The starting design is a 116-residue nanobody, modelled against a patch of strands and loops on a bacterial histidine kinase.

Target sequence: MSELRELARGIHPAILTEEGLGAAVESAAGRSAVPVQVHIDLNGRMPEPVEATAYFVVTESLANVAKYAHASSVRVEVARRDGTLHVEVSDDGQGGADIGRGSGLRGLEDRVAAVGGRLRIESPMGNGTRVVAEIPSDA

Starting nanobody: QVQLVESGGGLVRTGGSLRLSCAASGSIDGGFFFKWYRQAPGLQREWIATIKRNGEPFYASSVEGRFTGSRENEETVYLYLNNLEPEDTAVYYCEVKLLRTWDSYWGQGTQVTVSS

The predicted pose of the binder on its target:
């Protein structure tokens, strides 16, 4: 319980600090009740706020899938590309998520913006949900 | 790289039933799901059903209770259209969406015509 509360306050779990973003994401995906395909393409460490924000995007998105999506499959990609960290979570669920409403999406958008990143969400009804964060990784 | 073939459309009377099928060909591993749409003359294409990767379907409210989706295998899905009404007259399209790339592939459509 304390790890989740501390993550919400911007204090992140030891696995993120000690083993890095890839290991932390794999651990979070392993706890998901919905099957998760994970793709990690990272080299080296990034500034703590960047790693913490990316981890938060993944964990909030997986929580939303568990609560609302009625999905049977989820894909998580975390990849560093030319100075940008790409974080993507997509599912085959019912869609219909609204960026301006509920589910912590406003908080997620604010947190990504605070590290200079951009968040996009595509969730048309019937089309699953895709959450994409792109975060400057050298900041 | 993925080709989709829809079939099973035709002319049917009000209250009748049809089974549409969609078969995907091509070598795709790595997660995808099927969607059904329809487009009546002069209207925009309307989503009507999704068949998830695990085969479980869900529907738009306009067809729920009358249409049933199912998955035969990884490459083939069906849409059973029951209690058809003239308002169901449309070209019915199948789409495959890939989880990895978020790309979509479409079939050419199959015509369903419901006569009074």

All structures and binding effects described here are computed, not measured. Numbering is sequential along each chain and follows no antibody scheme.

The binder's CDR2 lies against target residues His70 to Ser73 and Asp92 to Gln94. CDR3 reaches across the strands carrying target Arg75, Ser90, Glu122 and Arg130. The target loop from Met125 to Gly128 meets all three CDRs and framework Trp47. Each variant is compared with its parent, the best design so far.

The first variant is G31N/N54D. In the parent, CDR1 Gly31 only grazes target Gln37, while CDR2 Asn54 rests on target Ser72 and makes a backbone hydrogen bond to it. The variant is predicted to outperform the parent and replaces it. Asn31 hydrogen-bonds to target Gln37 and Ser73, Asp54 keeps the old contacts, and binder Arg53 loses its bond to Ser73. The new amide at 31, able to both donate and accept hydrogen bonds, may explain the gain.

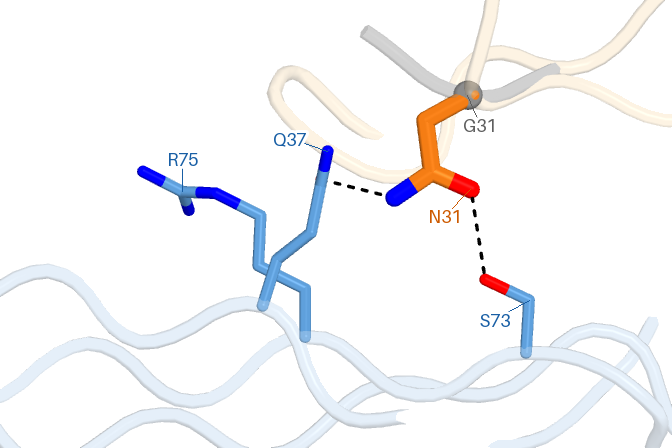
G31N beside target Gln37, Ser73 and Arg75, with the old residue gray, the new one orange and target residues blue. These views use one predicted model apiece and draw its polar contacts as dashes; a bond that most other predictions lack is treated as absent in the text.

L99F/T101S alters CDR3, where Leu99 lies against target Ser73 and Asp91 and bonds through its backbone to Ser90. Binder Thr101 has no lasting contact. The prediction is a far worse binder, and the parent stays. The variant cannot be placed reliably on the target; one possibility is that a rigid ring at 99 crowds the backbone bond.

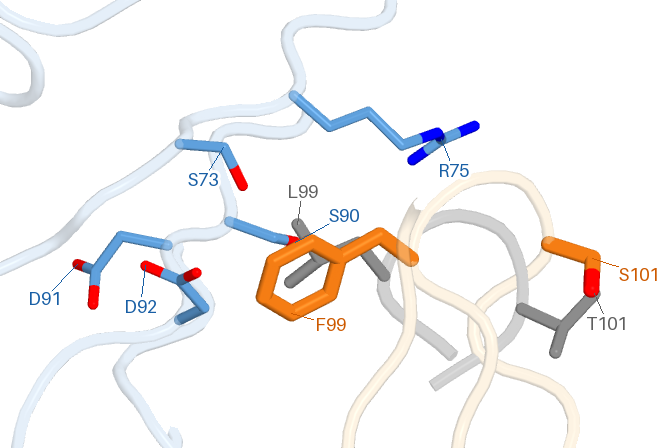
L99F/T101S near target Ser73, Ser90 and Asp91.

D54N/T101S restores the asparagine facing target Ser72 and again trims the non-contacting Thr101. Grafting these onto the parent leaves its modelled grip about the same, and they are not kept. The Ser72 contacts persist, as suits a bond made by the backbone. This result points to G31N as the source of the earlier gain and L99F as the source of the loss.

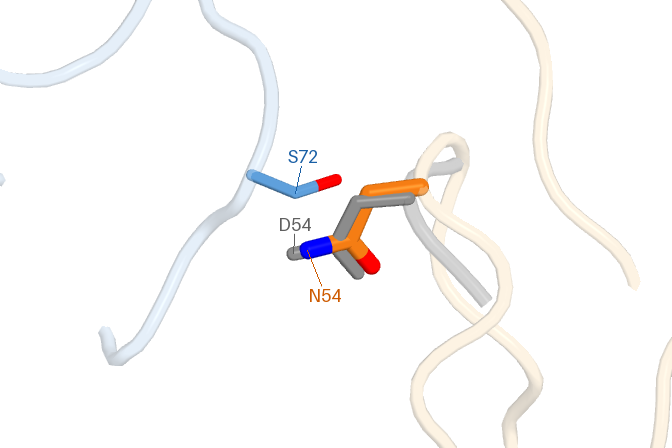
D54N beside target Ser72.

R53W/F58K/K97T spans CDR2 and CDR3. Arg53 bonds through its backbone to target Ser72 and Asp92 and leans on Ser73, Phe58 covers target Gly93, Gln94 and Gly126, and Lys97 touches target Asn127. The binder bearing these replacements is predicted to fall far below the parent and is dropped. No dependable pose emerges. Glycines expose flat backbone that suits an aromatic ring, so losing Phe58 is a plausible cause, though not an isolated one.

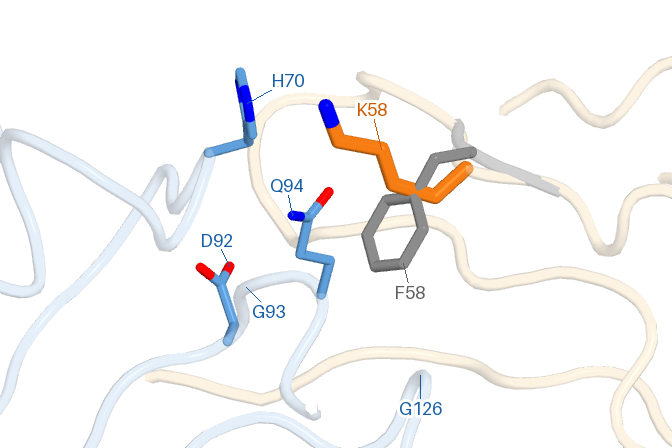
F58K overlaid on the parent's pose, with target Gly93, Gln94 and Gly126.

F58H/W102S changes that same ring along with CDR3 Trp102, which spreads over target Ser90 and Asn127 to Arg130 and hydrogen-bonds to Glu122. In silico, affinity declines steeply, so the parent is retained. The binding mode is unresolved. Serine could hardly cover the surface an indole does, and the more polar histidine may add to the loss.

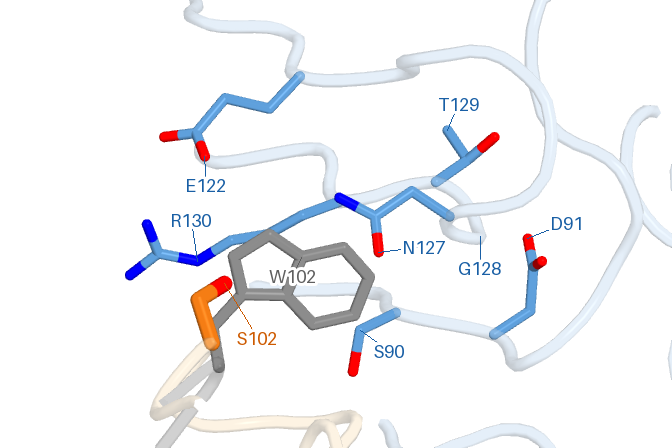
W102S overlaid on the parent's pose, with target Ser90, Glu122 and Asn127 to Arg130.

R53E/E95R/L99I reverses the charges of Arg53, beside target Ser72, Ser73 and Asp92, and of CDR3 Glu95, which brushes target Asn127. It also reshapes Leu99, next to target Ser90 and Asp91. The variant is computed to underperform the parent by a wide margin and is discarded. Its placement is uncertain, but a glutamate at 53 could be repelled by target Asp92.

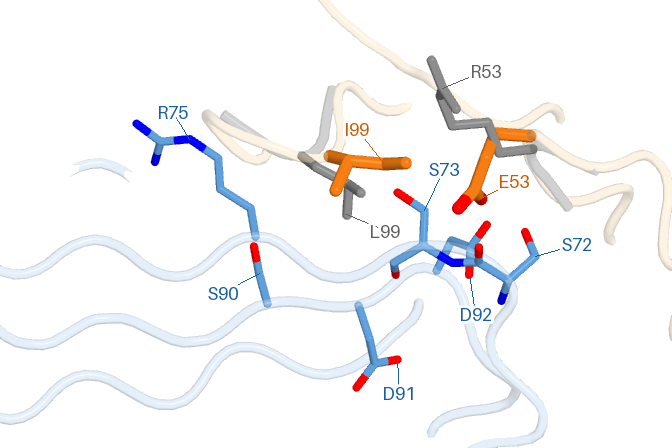
R53E/L99I overlaid on the parent's pose, with target Ser72, Ser73 and Ser90 to Asp92.

F33I/L99I pairs the same leucine replacement with one at CDR1 Phe33, which sits against target Asp92 and Asn127. The result is a far worse predicted binder, also discarded. No trustworthy complex is obtained. Isoleucine branches close to the backbone and may mimic neither the flat ring nor leucine's shape.

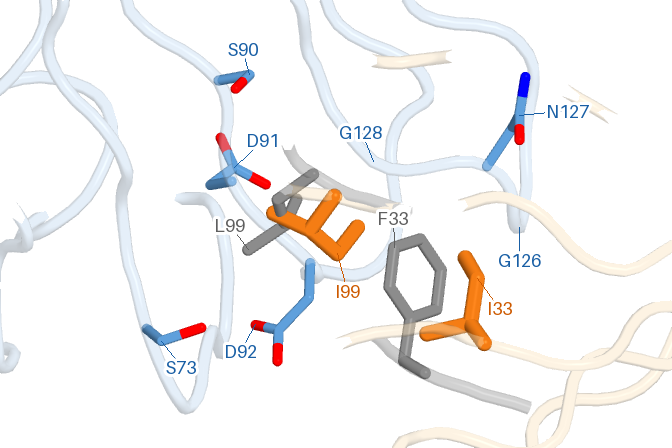
F33I/L99I near target Ser90, Asp91, Asp92 and Asn127.

K97S/R100Q removes positive charge from CDR3, where Lys97 touches target Asn127 and Arg100 lies along target Arg75. Adding these replacements greatly loosens the modelled grip, and the parent stands. The variant finds no convincing position. Any relief of repulsion between the arginines seems outweighed, perhaps by lost contact from the long side chains.

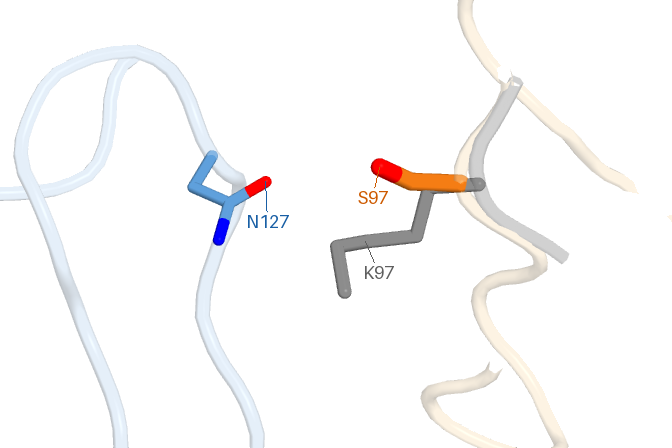
K97S overlaid on the parent's pose, with target Asn127.

R53S/D54N changes neighbours whose backbones both bond to target Ser72; Arg53 also bonds to target Asp92 and leans on Ser73. The binder bearing them is predicted to outperform the parent and is carried forward. Ser53 keeps the backbone bonds and adds a side-chain bond to Asp92. Elsewhere, binder Arg100 gains a backbone bond to target Arg75, and binder Asn31 loses its bond to target Gln37. Since D54N seemed neutral earlier, the hydroxyl meeting a carboxylate is the likelier benefit.

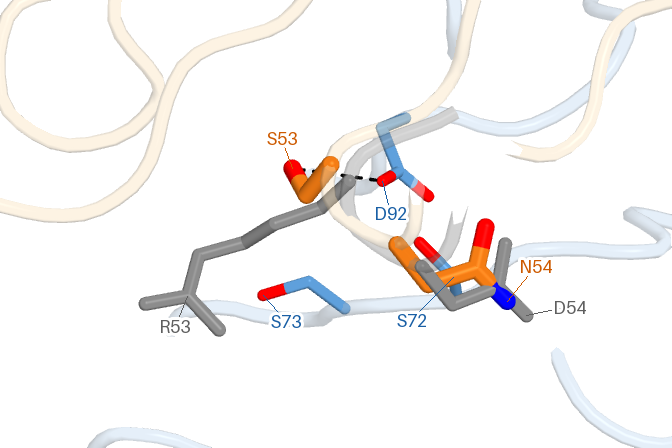
R53S/D54N beside target Ser72, Ser73 and Asp92.

K35R/N54H/F58Y enlarges CDR1 Lys35, which hydrogen-bonds to target Asn127, along with Asn54 on target Ser72 and Phe58 on target Gly93, Gln94 and Gly126. Computed affinity drops far below that of the parent, which is kept. With no reliable structure, the cause stays open, although even these modest enlargements may crowd the target's loops.

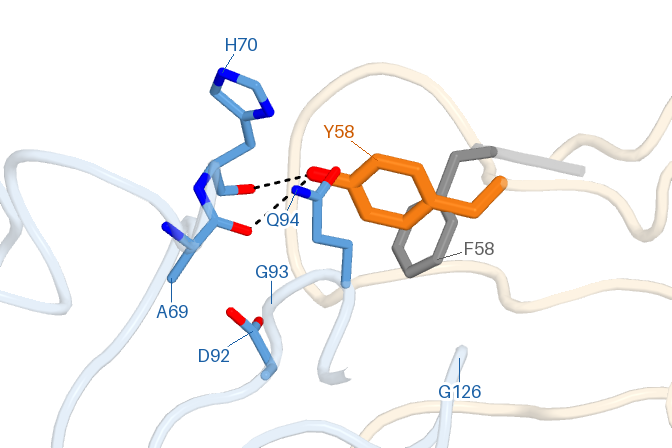
F58Y near target His70, Gly93, Gln94 and Gly126.

T50S/S53G/E95P alters CDR2 Thr50, which bonds to the backbone of target Gly126, Ser53, which bonds to target Ser72 and Asp92, and Glu95, at the edge of target Asn127. The variant is predicted to perform like the parent and is not adopted. Ser50 keeps its bond, Gly53 keeps the backbone bonds, and Pro95 makes no lasting contact. The Ser53 hydroxyl thus looks dispensable, and the earlier gain may owe more to removing arginine.

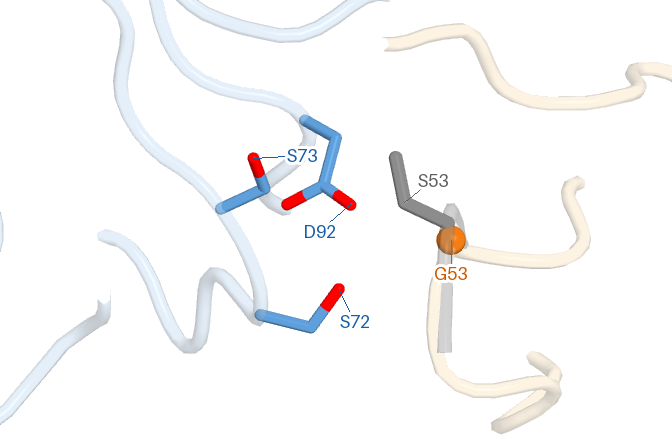
S53G beside target Ser72, Ser73 and Asp92.

N31S/K35G/S53Y replaces side chains that hydrogen-bond to target Ser73, Asn127 and Asp92, respectively. The prediction is a far better binder, which becomes the parent. Ser31 still bonds to Ser73, and Tyr53 lies against that serine while preserving its backbone bonds. Gly35 has no steady contact, yet binder Tyr37, Glu95 and Lys97 all gain hydrogen bonds to target Asn127. Removing the lysine may let these polar groups close around the asparagine's amide, although no replacement can be credited alone.

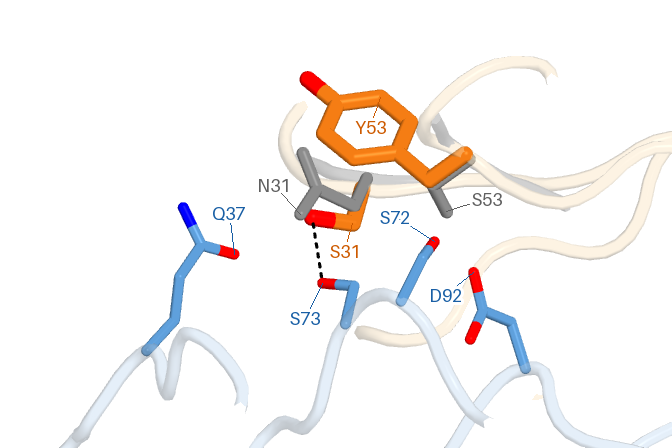
N31S/S53Y near target Gln37, Ser72, Ser73 and Asp92.

K52R/N54Q lengthens side chains in CDR2. Lys52 bonds to the backbone of target His70 and lies against Ala71, Ser72 and Asp92, while Asn54 rests on target Ser72. Grafting these onto the parent sharply weakens its predicted grip, and they are rejected. The hydrogen bonds survive, but Arg52 leaves Ala71 and Gln54 no longer nestles against Ser72. Binder Phe58 also trades target Gly126 for His70, suggesting that the larger residues disturb a close fit.

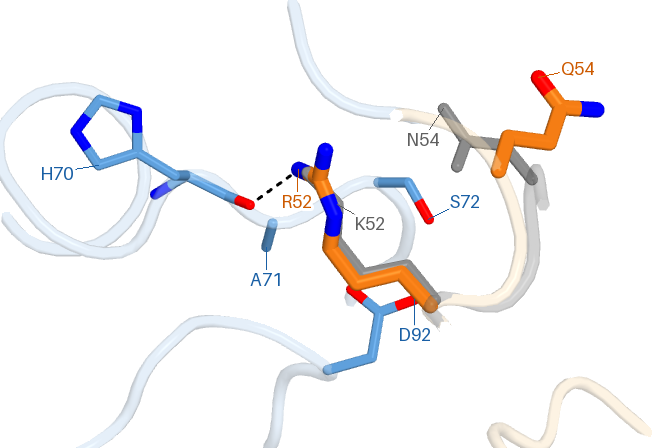
K52R/N54Q beside target His70, Ala71, Ser72 and Asp92.

K52D/Y53T changes the same lysine and removes the ring lying on target Ser73. The binder bearing this pair is expected to bind far more weakly, so the parent remains. Its pose is undetermined. Aspartate is probably unable to replace the lysine's bond to target His70, and it would bring negative charge near target Asp92.

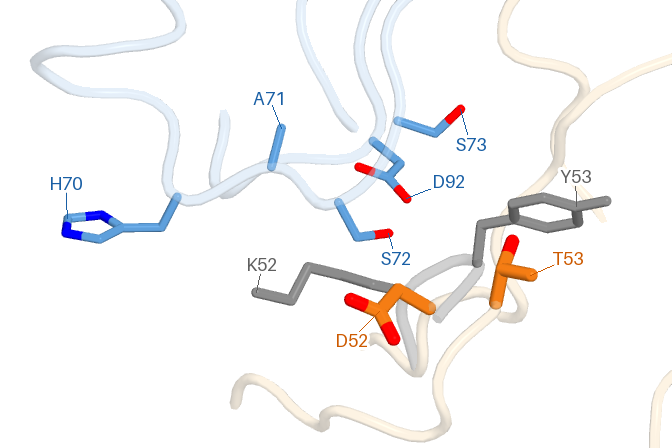
K52D/Y53T overlaid on the parent's pose, with target His70 to Ser73 and Asp92.

F33Y/F58N/E95G affects Phe33 on target Asp92 and Asn127, Phe58 on the target's glycine-rich patch, and Glu95, now bonded to target Asn127. In silico, affinity falls heavily, and the variant is set aside. No firm placement results. The lost ring at 58, the lost carboxylate at 95 and the added hydroxyl at 33 could each contribute.

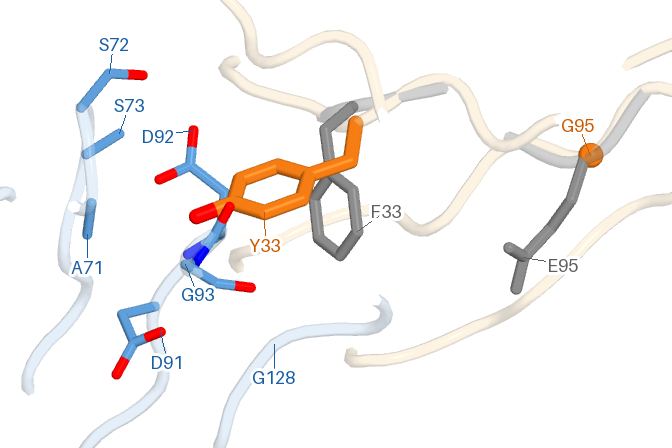
F33Y/E95G overlaid on the parent's pose, with target Asp91, Asp92, Gly93 and Gly128.

G30R/Y53R puts arginines at CDR1 Gly30, which skims target Gln37, and at Tyr53, against target Ser73. The variant is predicted to underperform the parent and is not kept. Arg30 finds no steady partner, while Arg53 retains the old contacts and adds a bond to Ser73. Binder Ser31 switches from Ser73 to Gln37, Leu99 loses contact with target Val74, and Arg100 loses its backbone bond to target Arg75. Arginine at 53 may compete for Ser73 and unsettle CDR3.

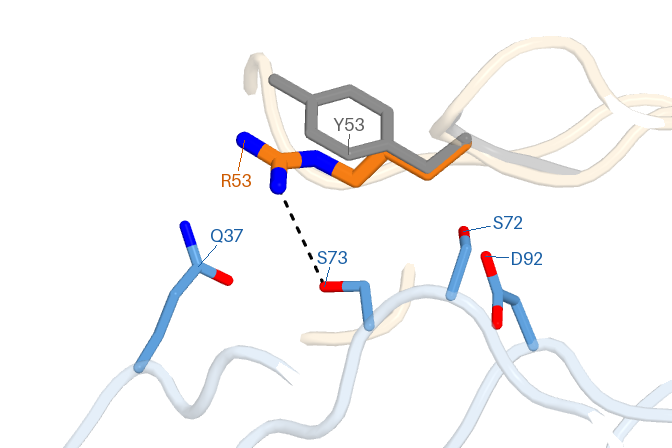
Y53R near target Gln37, Ser72, Ser73 and Asp92.

S31G/F34M alters Ser31, bonded to target Ser73, and CDR1 Phe34, which has no stable target contact. The computed outcome is a far worse binder, leaving the parent in place. Neither new residue engages the target. Binder Gly30 gains a backbone bond to target Gln37 and Trp102 reaches target Asp91, but Tyr37's bond and Lys97's packing at target Asn127 disappear, as does Leu99's contact with target Val74. Both the missing hydroxyl and altered support for CDR1 may matter.

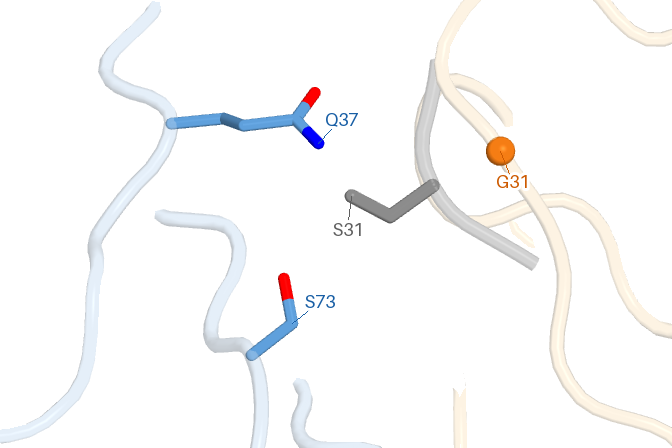
S31G beside target Gln37 and Ser73.

F58Q/K97Y replaces the ring over target Gly93, Gln94 and Gly126 and the lysine that touches and bonds to target Asn127. Introducing the pair greatly loosens the modelled grip, and the parent is retained. No credible pose is found. Glutamine may cover the flat patch poorly, and tyrosine may be too bulky beside Asn127.

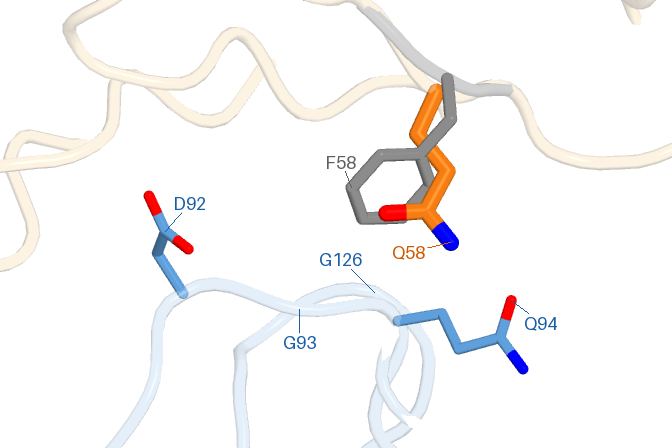
F58Q overlaid on the parent's pose, with target Gly93, Gln94 and Gly126.

The best design is the one produced by N31S/K35G/S53Y. It differs from the start by G31S/K35G/R53Y, is predicted to bind far better, and has a confidently modelled interface.

Final nanobody: QVQLVESGGGLVRTGGSLRLSCAASGSIDGSFFFGWYRQAPGLQREWIATIKYNGEPFYASSVEGRFTGSRENEETVYLYLNNLEPEDTAVYYCEVKLLRTWDSYWGQGTQVTVSS

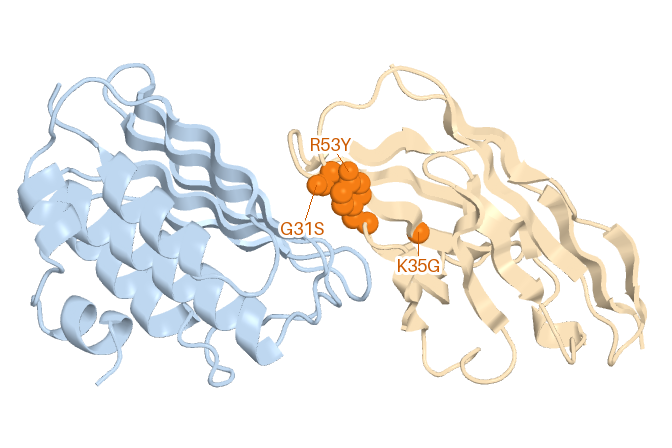
The final complex, with the target pale blue, the binder pale orange and side chains that differ from the start as orange spheres.

The predictions favor a binder that combines aromatic cover with close polar contacts. Phe33 lies on target Asp92 and Asn127, Trp47 on target Met125 and Gly126, Phe58 on the target's exposed glycines, and Trp102 across target Ser90 and Gly128 to Arg130. Leu99 and Arg100 hold the strands through packing and backbone bonds to target Ser90 and Arg75. Around target Asn127, the favored arrangement is glycine at binder position 35, with Tyr37, Glu95 and Lys97 supplying hydrogen bonds.

Elsewhere on the binder, the predictions favor a small polar residue at 31 that reaches target Ser73, a hydroxyl at 50, lysine at 52, and asparagine or aspartate at 54. Position 53 bonds mainly through its backbone and accepts several side chains, with tyrosine in the best design. They disfavor variants that replace Phe33, Phe58, Lys97 or Trp102, reshape Leu99, enlarge residues 52 or 54, or put acids at 52 or 53 near target Asp92. Because every variant combines replacements, each of these single-position preferences remains an inference.